# Shaping a minibinder against EspC

A lone tyrosine stands out on the target site, offering both a ring to lean against and a hydroxyl for hydrogen bonding. It belongs to EspC, an excreted virulence factor of a type VII (ESX) secretion system. The binder is a three-helix protein of 91 residues. All structures and binding outcomes here are computer predictions, and none is measured.

Target sequence: MAEIFQQFGGMMDAAQGYRNLGQERMTAAQDQASAANALASGAWCSEDYTDYFANVQLQTNETHAHGTDAVQRGTVMDQVVADGQSTLATCRGIAGSLRV

Starting binder: SERERDAEVMKKVVEQVKRFQRVVAKGLANILRAPKSGSLRLEEEAEADLKEKAGEELDELERLVNQIKNEGIREELLAFIKRHRERLSLL

Structure prediction before any mutation:
Amino acid sequence: MAEIFQQFGGMMDAAQGYRNLGQERMTAAQDQASAANALASGAWCSEDYTDYFANVQLQTNETHAHGTDAVQRGTVMDQVVADGQSTLATCRGIAGSLRV
Amino acid sequence: SERERDAEVMKKVVEQVKRFQRVVAKGLANILRAPKSGSLRLEEEAEADLKEKAGEELDELERLVNQIKNEGIREELLAFIKRHRERLSLL
């Protein structure tokens, strides 16, 4: 009993940790995009800057997409934990009813 | 009797569910460590490993459940197994 409760707690902690990492990645991508936009508003007026900014946008979009995917996976992890707890409870109930 | 045999199988089913949950918990923890390393290849490997190992535990769980003679119990538990397979496919 105590072992299974520890496993459930660990799974929920892992799911929240994965969501936290996803949020950090999305925030980092947003910060990178903001820094690039701030630099574009400055004194840089060259063709090289345009290519640099386009490359930064591609990289930040990929980082943001990875972040949203991580958040979604954390949500699925919560569903797996909840389903596992429900399955175990049901199986114990069935086992108990058969012993009577 | 059929009830006594089903009760014996259900003891094994409960232990197999616990085993499945331990495999999932370990696999989820491994996936979390992969993003911290910064390697997308390691993350993909950890996800595939979880799906494979959890699938193996669900296969054994299904084998045990199929030994249940009570049709209502067997069908209910098979439905749980199907739902777990569907959830894991979303990772």
């Amino acid at each position: 009993m105590a072992e299974i409760f520890q496993q459930f707690g660990g799974m929920m902690d892992a799911a929240q940790g994965y969501r936290n990492l996803g949020q950090e990645r999305m925030t980092a991508a947003q910060d990178q995009a903001s820094a690039a936009n701030a630099l574009a508003s400055g004194a840089w007026c060259s063709e090289d800057y345009t290519d640099y900014f386009a490359n930064v946008q591609l990289q930040t979009n990929e980082t943001h997409a990875h972040g949203t995917d991580a958040v979604q996976r954390g949500t699925v992890m919560d569903q797996v934990v909840a389903d596992g707890q429900s399955t175990l409870a049901t199986c114990r109930g069935i086992a108990g009813s058969l012993r009577v | 009797s059929e009830r006594e045999r089903d009760a014996e199988v259900m003891k094994k089913v409960v232990e197999q569910v616990k085993r499945f949950q331990r495999v999932v918990a370990k696999g989820l923890a491994n996936i979390l460590r992969a993003p911290k390393s910064g390697s997308l290849r390691l993350e993909e490997e950890a996800e595939a490993d979880l799906k494979e190992k959890a699938g193996e535990e669900l296969d054994e769980l299904e084998r045990l459940v199929n030994q249940i003679k009570n049709e209502g119990i067997r069908e209910e538990l098979l439905a749980f197994i199907k739902r777990h397979r569907e959830r894991l496919s979303l990772l």

Each step changes the best binder so far, called the incumbent, and is compared with it.

## Step 1: Leu28 to Ile

Does Leu28 to Ile favour binding or disfavour it? Neither, the prediction suggests. In the binder's first helix, Leu28 rests against the target's Met11 and Met77. Ile keeps Met77 and trades Met11 for Ala14, plausibly an even exchange of hydrophobic contact. The starting design remains the incumbent.

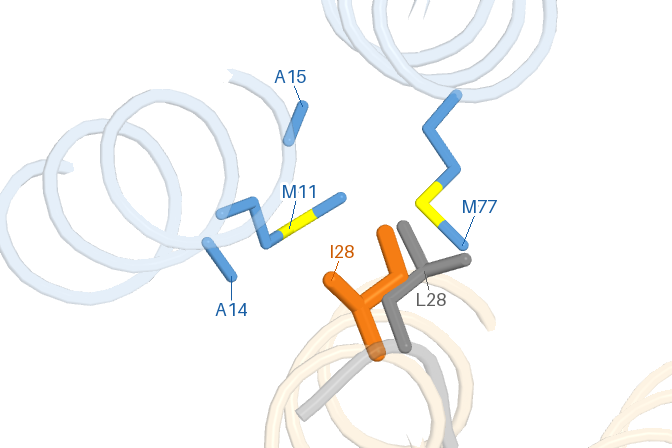
Leu28 to Ile, with the old side chain gray, the new one orange, and target Met11, Ala14 and Met77 blue. The close-ups each come from a single predicted structure, whose polar contacts are dashed; some don't hold up in repeat predictions, and the text doesn't count them.

## Step 2: Leu40 to Tyr

Is Leu40 to Tyr a gain or a loss for binding? Seemingly a wash, as modelled. Leu40, in the second helix, only grazes target His66. The larger Tyr lies against both His66 and Arg25, but the added contact brings no evident benefit, and Leu stays.

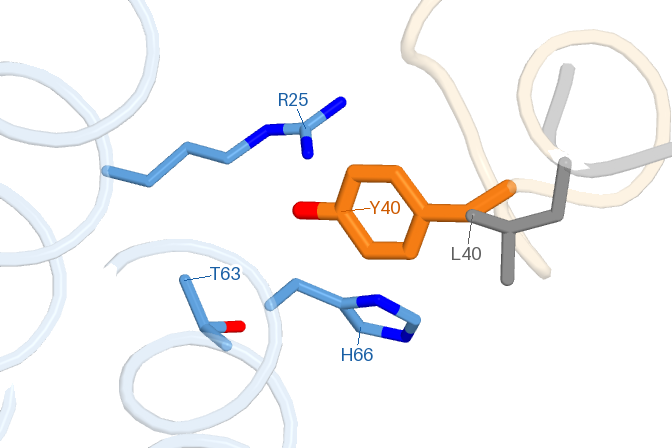
Leu40 to Tyr beside target Arg25, Thr63 and His66.

## Step 3: Lys11 to Phe and Leu28 to Phe

What happens if we go with Lys11 to Phe and Leu28 to Phe? Predicted binding improves greatly, and both changes are kept. Position 11 merely brushes target Arg99 before and after. Phe28 holds the target's Met11 and Met77 and also reaches Val80. Fuller coverage of this hydrophobic patch is a likely explanation, though the step does not separate the two changes.

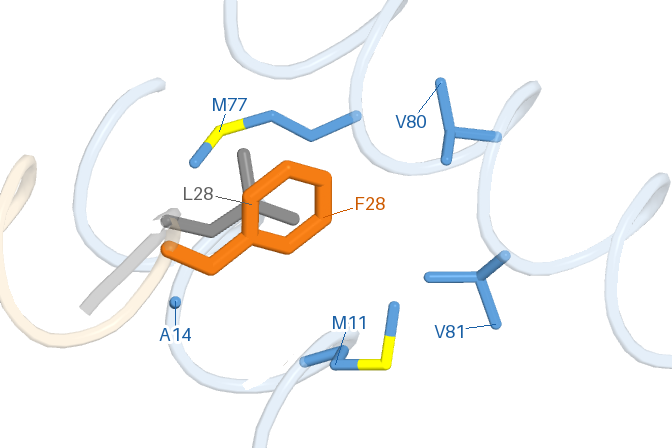
Leu28 to Phe among target Met11, Met77 and Val80.

## Step 4: Phe28 to Val and His84 to Phe

Could you say whether Phe28 to Val with His84 to Phe is favourable? No, it is predicted to be strongly unfavourable, and the incumbent stands. Val28 touches the target's Ala14, Tyr18 and Met77 but gives up Met11 and Val80. In the third helix, Phe84 still meets target Thr87 but cannot form the histidine's hydrogen bond to it. Either loss could matter.

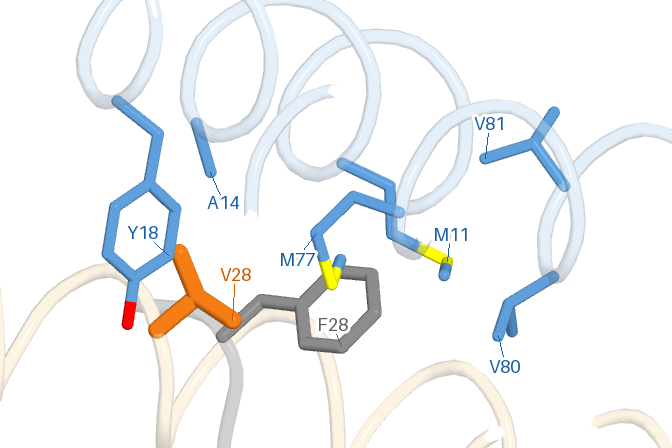
Phe28 to Val with target Met11, Ala14, Tyr18, Met77 and Val80.

## Step 5: Gln21 to Ile

Does Gln21 to Ile favour binding or disfavour it? It favours it in the prediction, and Ile21 joins the incumbent. Gln21, midway along the first helix, lies against the target's Phe8 and Gly84. Ile nestles among Ile4, Phe8 and Leu88, oily neighbours that probably suit a hydrocarbon side chain better than a polar amide.

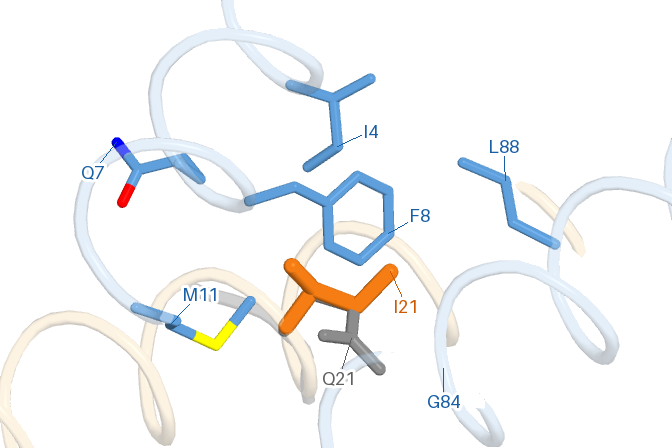
Gln21 to Ile amid target Ile4, Phe8, Gly84 and Leu88.

## Step 6: Phe11 to Gln and Arg87 to Lys

Would you call Phe11 to Gln with Arg87 to Lys a gain or a loss? Seemingly neither for computed binding, so the pair is set aside. Gln11 settles against target Arg99. Lys87 keeps the salt bridge to target Asp83 while losing the hydrogen bond to Gln79. The ring at position 11 looks dispensable, which points tentatively to Phe28 in step 3.

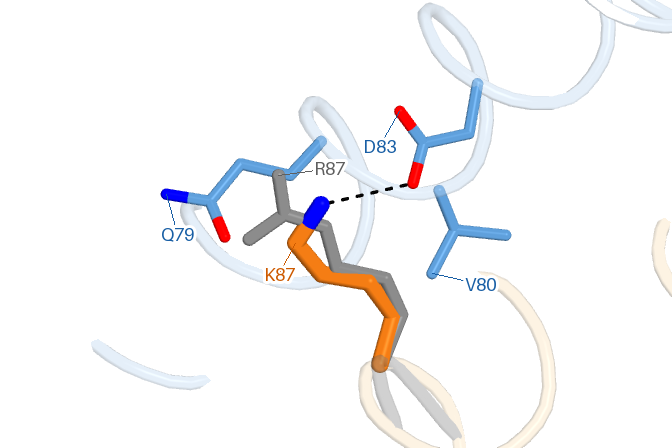
Arg87 to Lys near target Gln79, Val80 and Asp83.

## Step 7: Phe28 to Glu and His84 to Ser

What happens to binding with Phe28 to Glu and His84 to Ser? It is predicted to get far weaker, and neither is kept. Glu28 loses the target's Met11 and Val80 and brings its negative charge near Asp78. Ser84 has no stable partner, whereas His met target Asp83 and Thr87. The whole binder shifts, perhaps through both repulsion and lost contact.

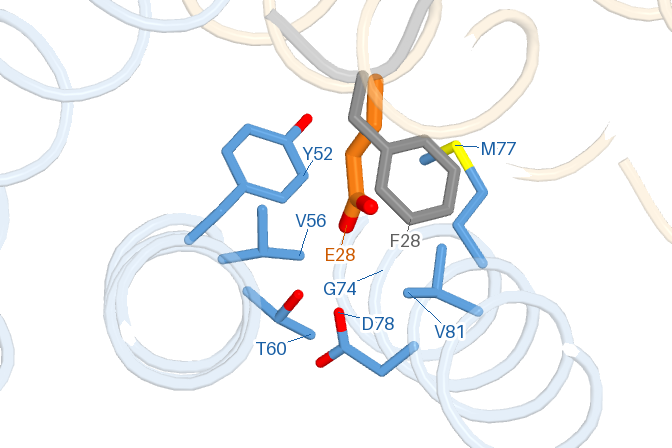
Phe28 to Glu, with the old binder laid onto the new pose, near target Met77, Asp78 and Val81.

## Step 8: Glu47 to Ile and Phe80 to Arg

Are Glu47 to Ile and Phe80 to Arg favourable together? Yes, predicted binding improves, and both are carried forward. In the second helix, Ile47 replaces a salt bridge to target Arg73 with nonpolar contact against the same residue. In the third, Arg80 forms hydrogen bonds to the target's Ser86, Thr87 and Thr90, which Phe only lay against. A polar partner plausibly suits this hydroxyl-rich stretch, though either change could supply the gain.

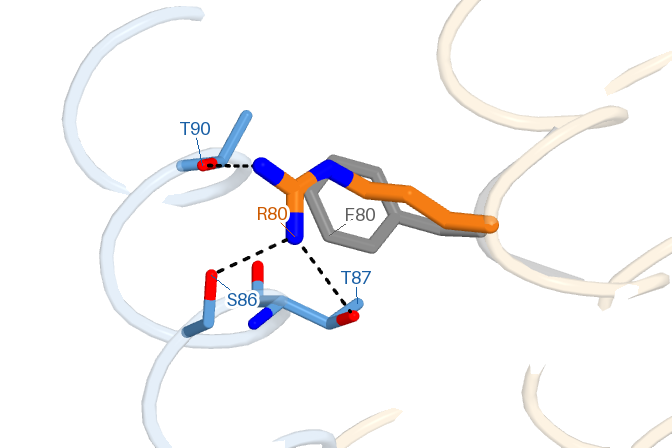
Phe80 to Arg facing target Ser86, Thr87 and Thr90.

## Step 9: Arg80 to His

Does Arg80 to His help binding or hinder it? Neither, going by the prediction, so Arg stays. His80 keeps the hydrogen bond to target Thr87 and touches Ser86, but loses Thr90. A shorter polar side chain that still engages Thr87 may be enough.

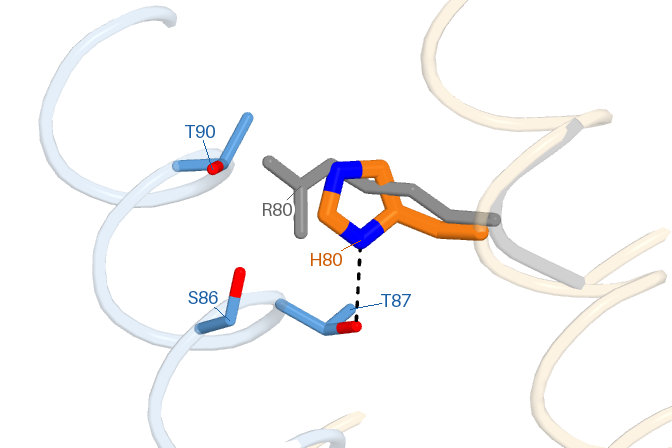
Arg80 to His alongside target Ser86, Thr87 and Thr90.

## Step 10: Ile21 to Gly and Leu91 to Glu

Is Ile21 to Gly with Leu91 to Glu a gain or a loss, in your view? A large predicted loss, and the incumbent holds. Lacking a side chain, Gly21 leaves the target's Ile4, Phe8 and Leu88 and only skims Met11. At the binder's tail, Glu91 loses the leucine's contact with target Val76 and Met77. Both remove hydrophobic packing, and glycine may also loosen the helix, so the blame cannot be divided.

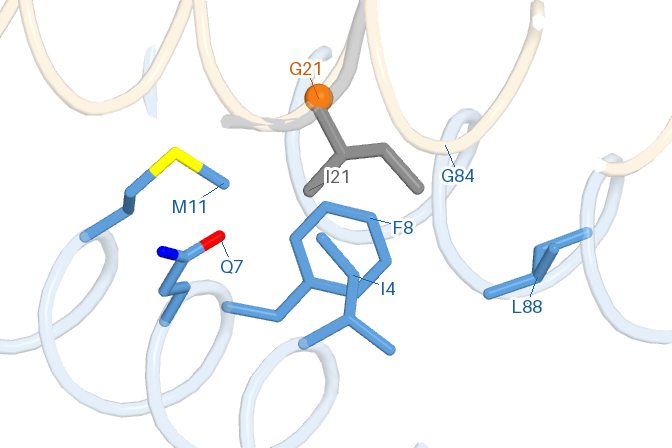
Ile21 to Gly with target Ile4, Phe8, Met11 and Leu88.

## Step 11: Ala25 to Met

What happens if we choose Ala25 to Met? Modelled binding gets weaker, so Ala remains. Both residues meet the target's Gln7 and Met11 from the first helix, and the contacts do not explain the drop. Possibly the helices sit too close here to house a larger side chain comfortably.

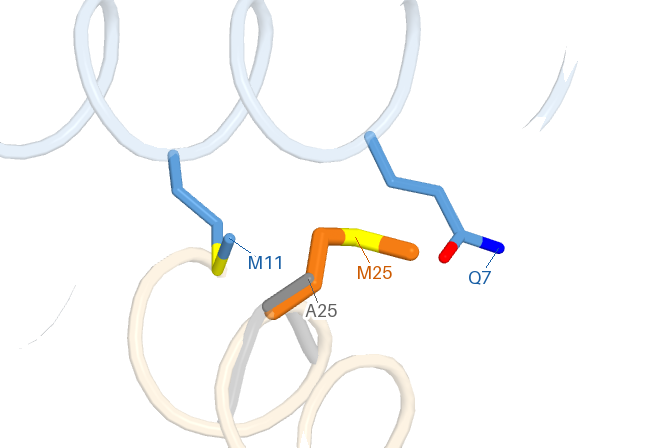
Ala25 to Met opposite target Gln7 and Met11.

## Step 12: Lys18 to Phe and Ile73 to Leu

Could you say whether Lys18 to Phe with Ile73 to Leu is favourable? It is predicted to be neutral and is not adopted. Phe18 removes a positive charge near target Arg92 and leans on Ile4 and Leu88. Leu73, in the third helix, keeps target Ile94 but loses Leu98. The effects may cancel, or both may be small.

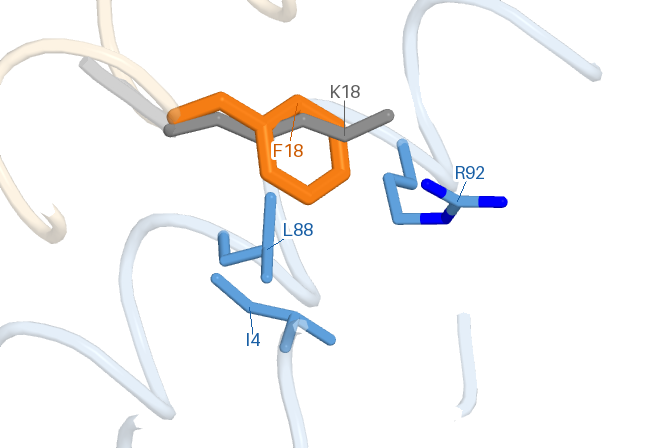
Lys18 to Phe near target Ile4, Leu88 and Arg92.

## Step 13: Glu76 to Gln and Arg87 to Met

Do Glu76 to Gln and Arg87 to Met favour binding or disfavour it? Neither, as computed, and the incumbent is unchanged. Position 76 stays at the fringe, near target Thr90. Met87 still touches target Gln79 but forfeits the hydrogen bond to it and the salt bridge to Asp83, suggesting that these polar links add little overall.

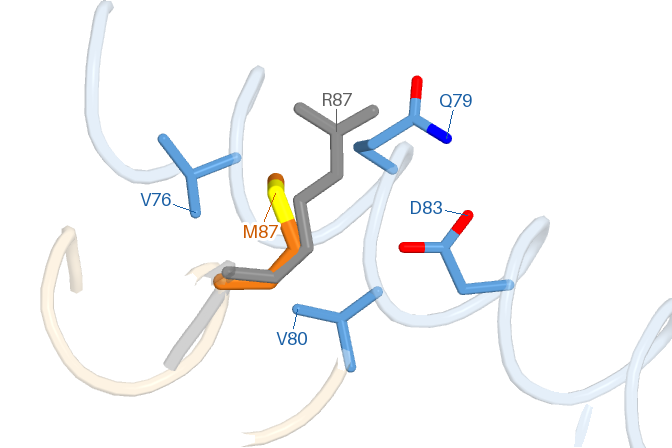
Arg87 to Met beside target Gln79 and Asp83.

## Step 14: Ala25 to Thr and Ile47 to Thr

Would Ala25 to Thr with Ile47 to Thr be a gain or a loss? Seemingly a heavy loss in predicted binding, so both are dropped. Thr25 keeps the target's Gln7 and Met11, while Thr47 scarcely reaches target Arg73. Crowding at 25, lost packing at 47 and threonine's modest liking for helices could each contribute.

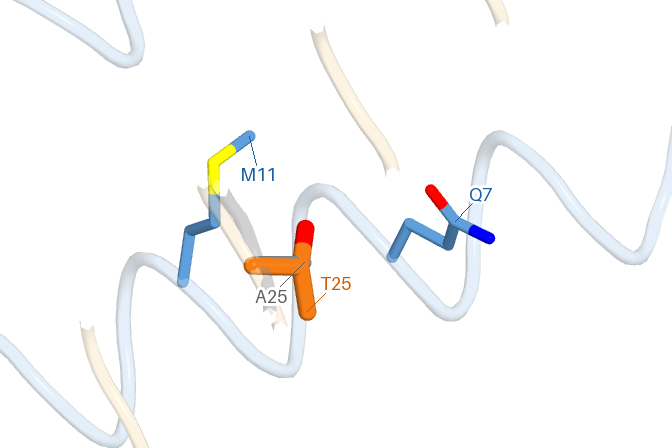
Ala25 to Thr facing target Gln7 and Met11.

## Step 15: Phe28 to Met and Gln67 to Glu

What becomes of binding with Phe28 to Met and Gln67 to Glu? It is roughly unchanged in the prediction, and the incumbent stays. Position 67 makes no lasting target contact either way. Met28 reaches the same target residues as Phe, namely Met11, Met77 and Val80, so hydrophobic reach may matter more than an aromatic ring.

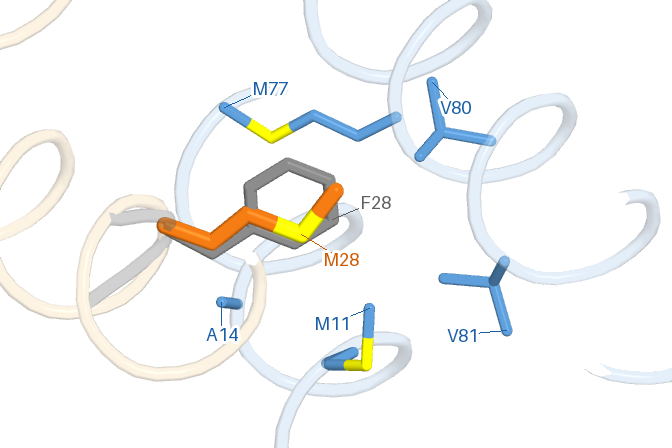
Phe28 to Met among target Met11, Met77 and Val80.

## Step 16: Arg3 to Glu

Is Arg3 to Glu a favourable change? It is computed to be neither favourable nor harmful, and Arg is retained. Near the start of the first helix, Arg3 forms hydrogen bonds to the backbone of target Ser97, Leu98 and Val100. Glu simply rests against Leu98. Those bonds at the target's chain end may be worth little because water competes for them.

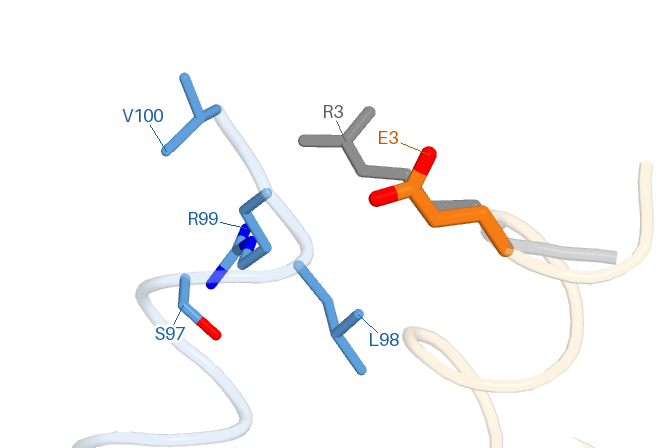
Arg3 to Glu by target Ser97, Leu98 and Val100.

## Step 17: Pro35 to Ala

Does Pro35 to Ala favour binding or disfavour it? It favours modelled binding, and Ala35 enters the incumbent. Late in the first helix, Pro35 touches target Leu21, whereas Ala lies against Tyr18. Elsewhere, binder Glu44 gains a salt bridge to target Arg73, and binder Ile31 reaches target Met77. Proline lacks the backbone hydrogen that helices rely on, so replacing it may let this region settle.

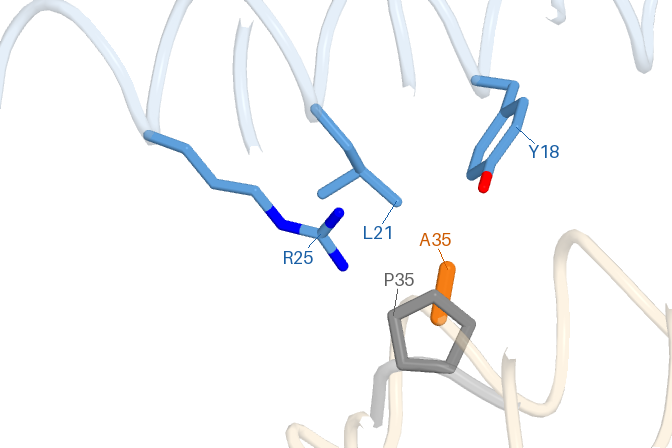
Pro35 to Ala near target Tyr18, Leu21 and Arg25.

## Step 18: Glu76 to Arg

Would you count Glu76 to Arg as a gain or a loss? A wash, by the prediction, so Glu stays. From the third helix, Glu76 just brushes target Thr90, and Arg adds only a glancing touch on Ile94. The position is probably too peripheral for its charge to matter.

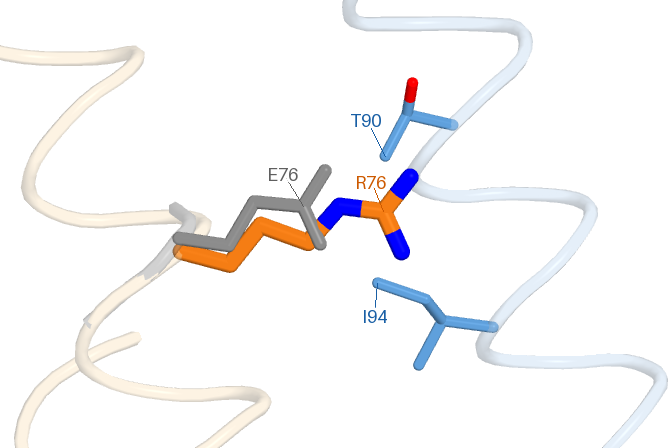
Glu76 to Arg beside target Thr90 and Ile94.

## What does EspC want from a binder?

The best design overall carries Lys11 to Phe, Gln21 to Ile, Leu28 to Phe, Pro35 to Ala, Glu47 to Ile and Phe80 to Arg. It is predicted to bind far better than the start, through a confidently modelled interface.

Final binder: SERERDAEVMFKVVEQVKRFIRVVAKGFANILRAAKSGSLRLEEEAIADLKEKAGEELDELERLVNQIKNEGIREELLARIKRHRERLSLL

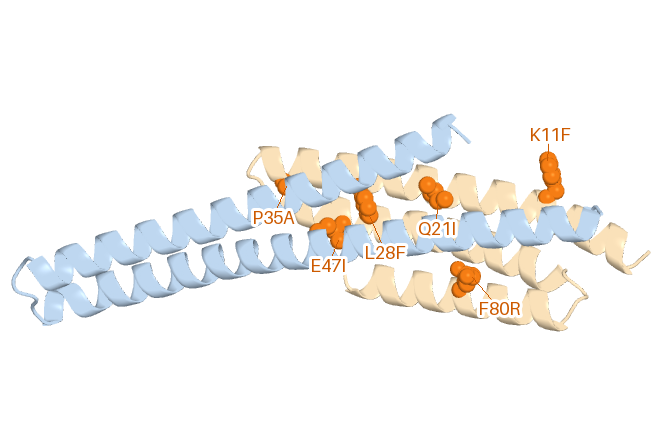
The final complex, with the target pale blue, the binder pale orange, and side chains that differ from the start as orange spheres.

The predictions favour a hydrophobic face on the binder's first helix. Ile at 21 suits the target's Ile4, Phe8 and Leu88, while Phe or Met at 28 spans its Met11, Met77 and Val80. Small Ala is preferred at 25, and also at 35 beside target Tyr18.

On the third helix, they favour side chains at 80 and 84 that can hydrogen bond to target Thr87: Arg or His at 80, and His at 84. The best design also sets Ile47 against target Arg73 and Leu91 against target Val76 and Met77. The case for these four positions rests largely on paired changes.

The predictions argue against extra bulk at 25 and proline at 35. From paired changes, they also discourage glycine at 21, a short or acidic residue at 28, and an acid at 91. The substitutions tried at 3, 40, 76 and 87 make little predicted difference, even where a hydrogen bond or salt bridge disappears.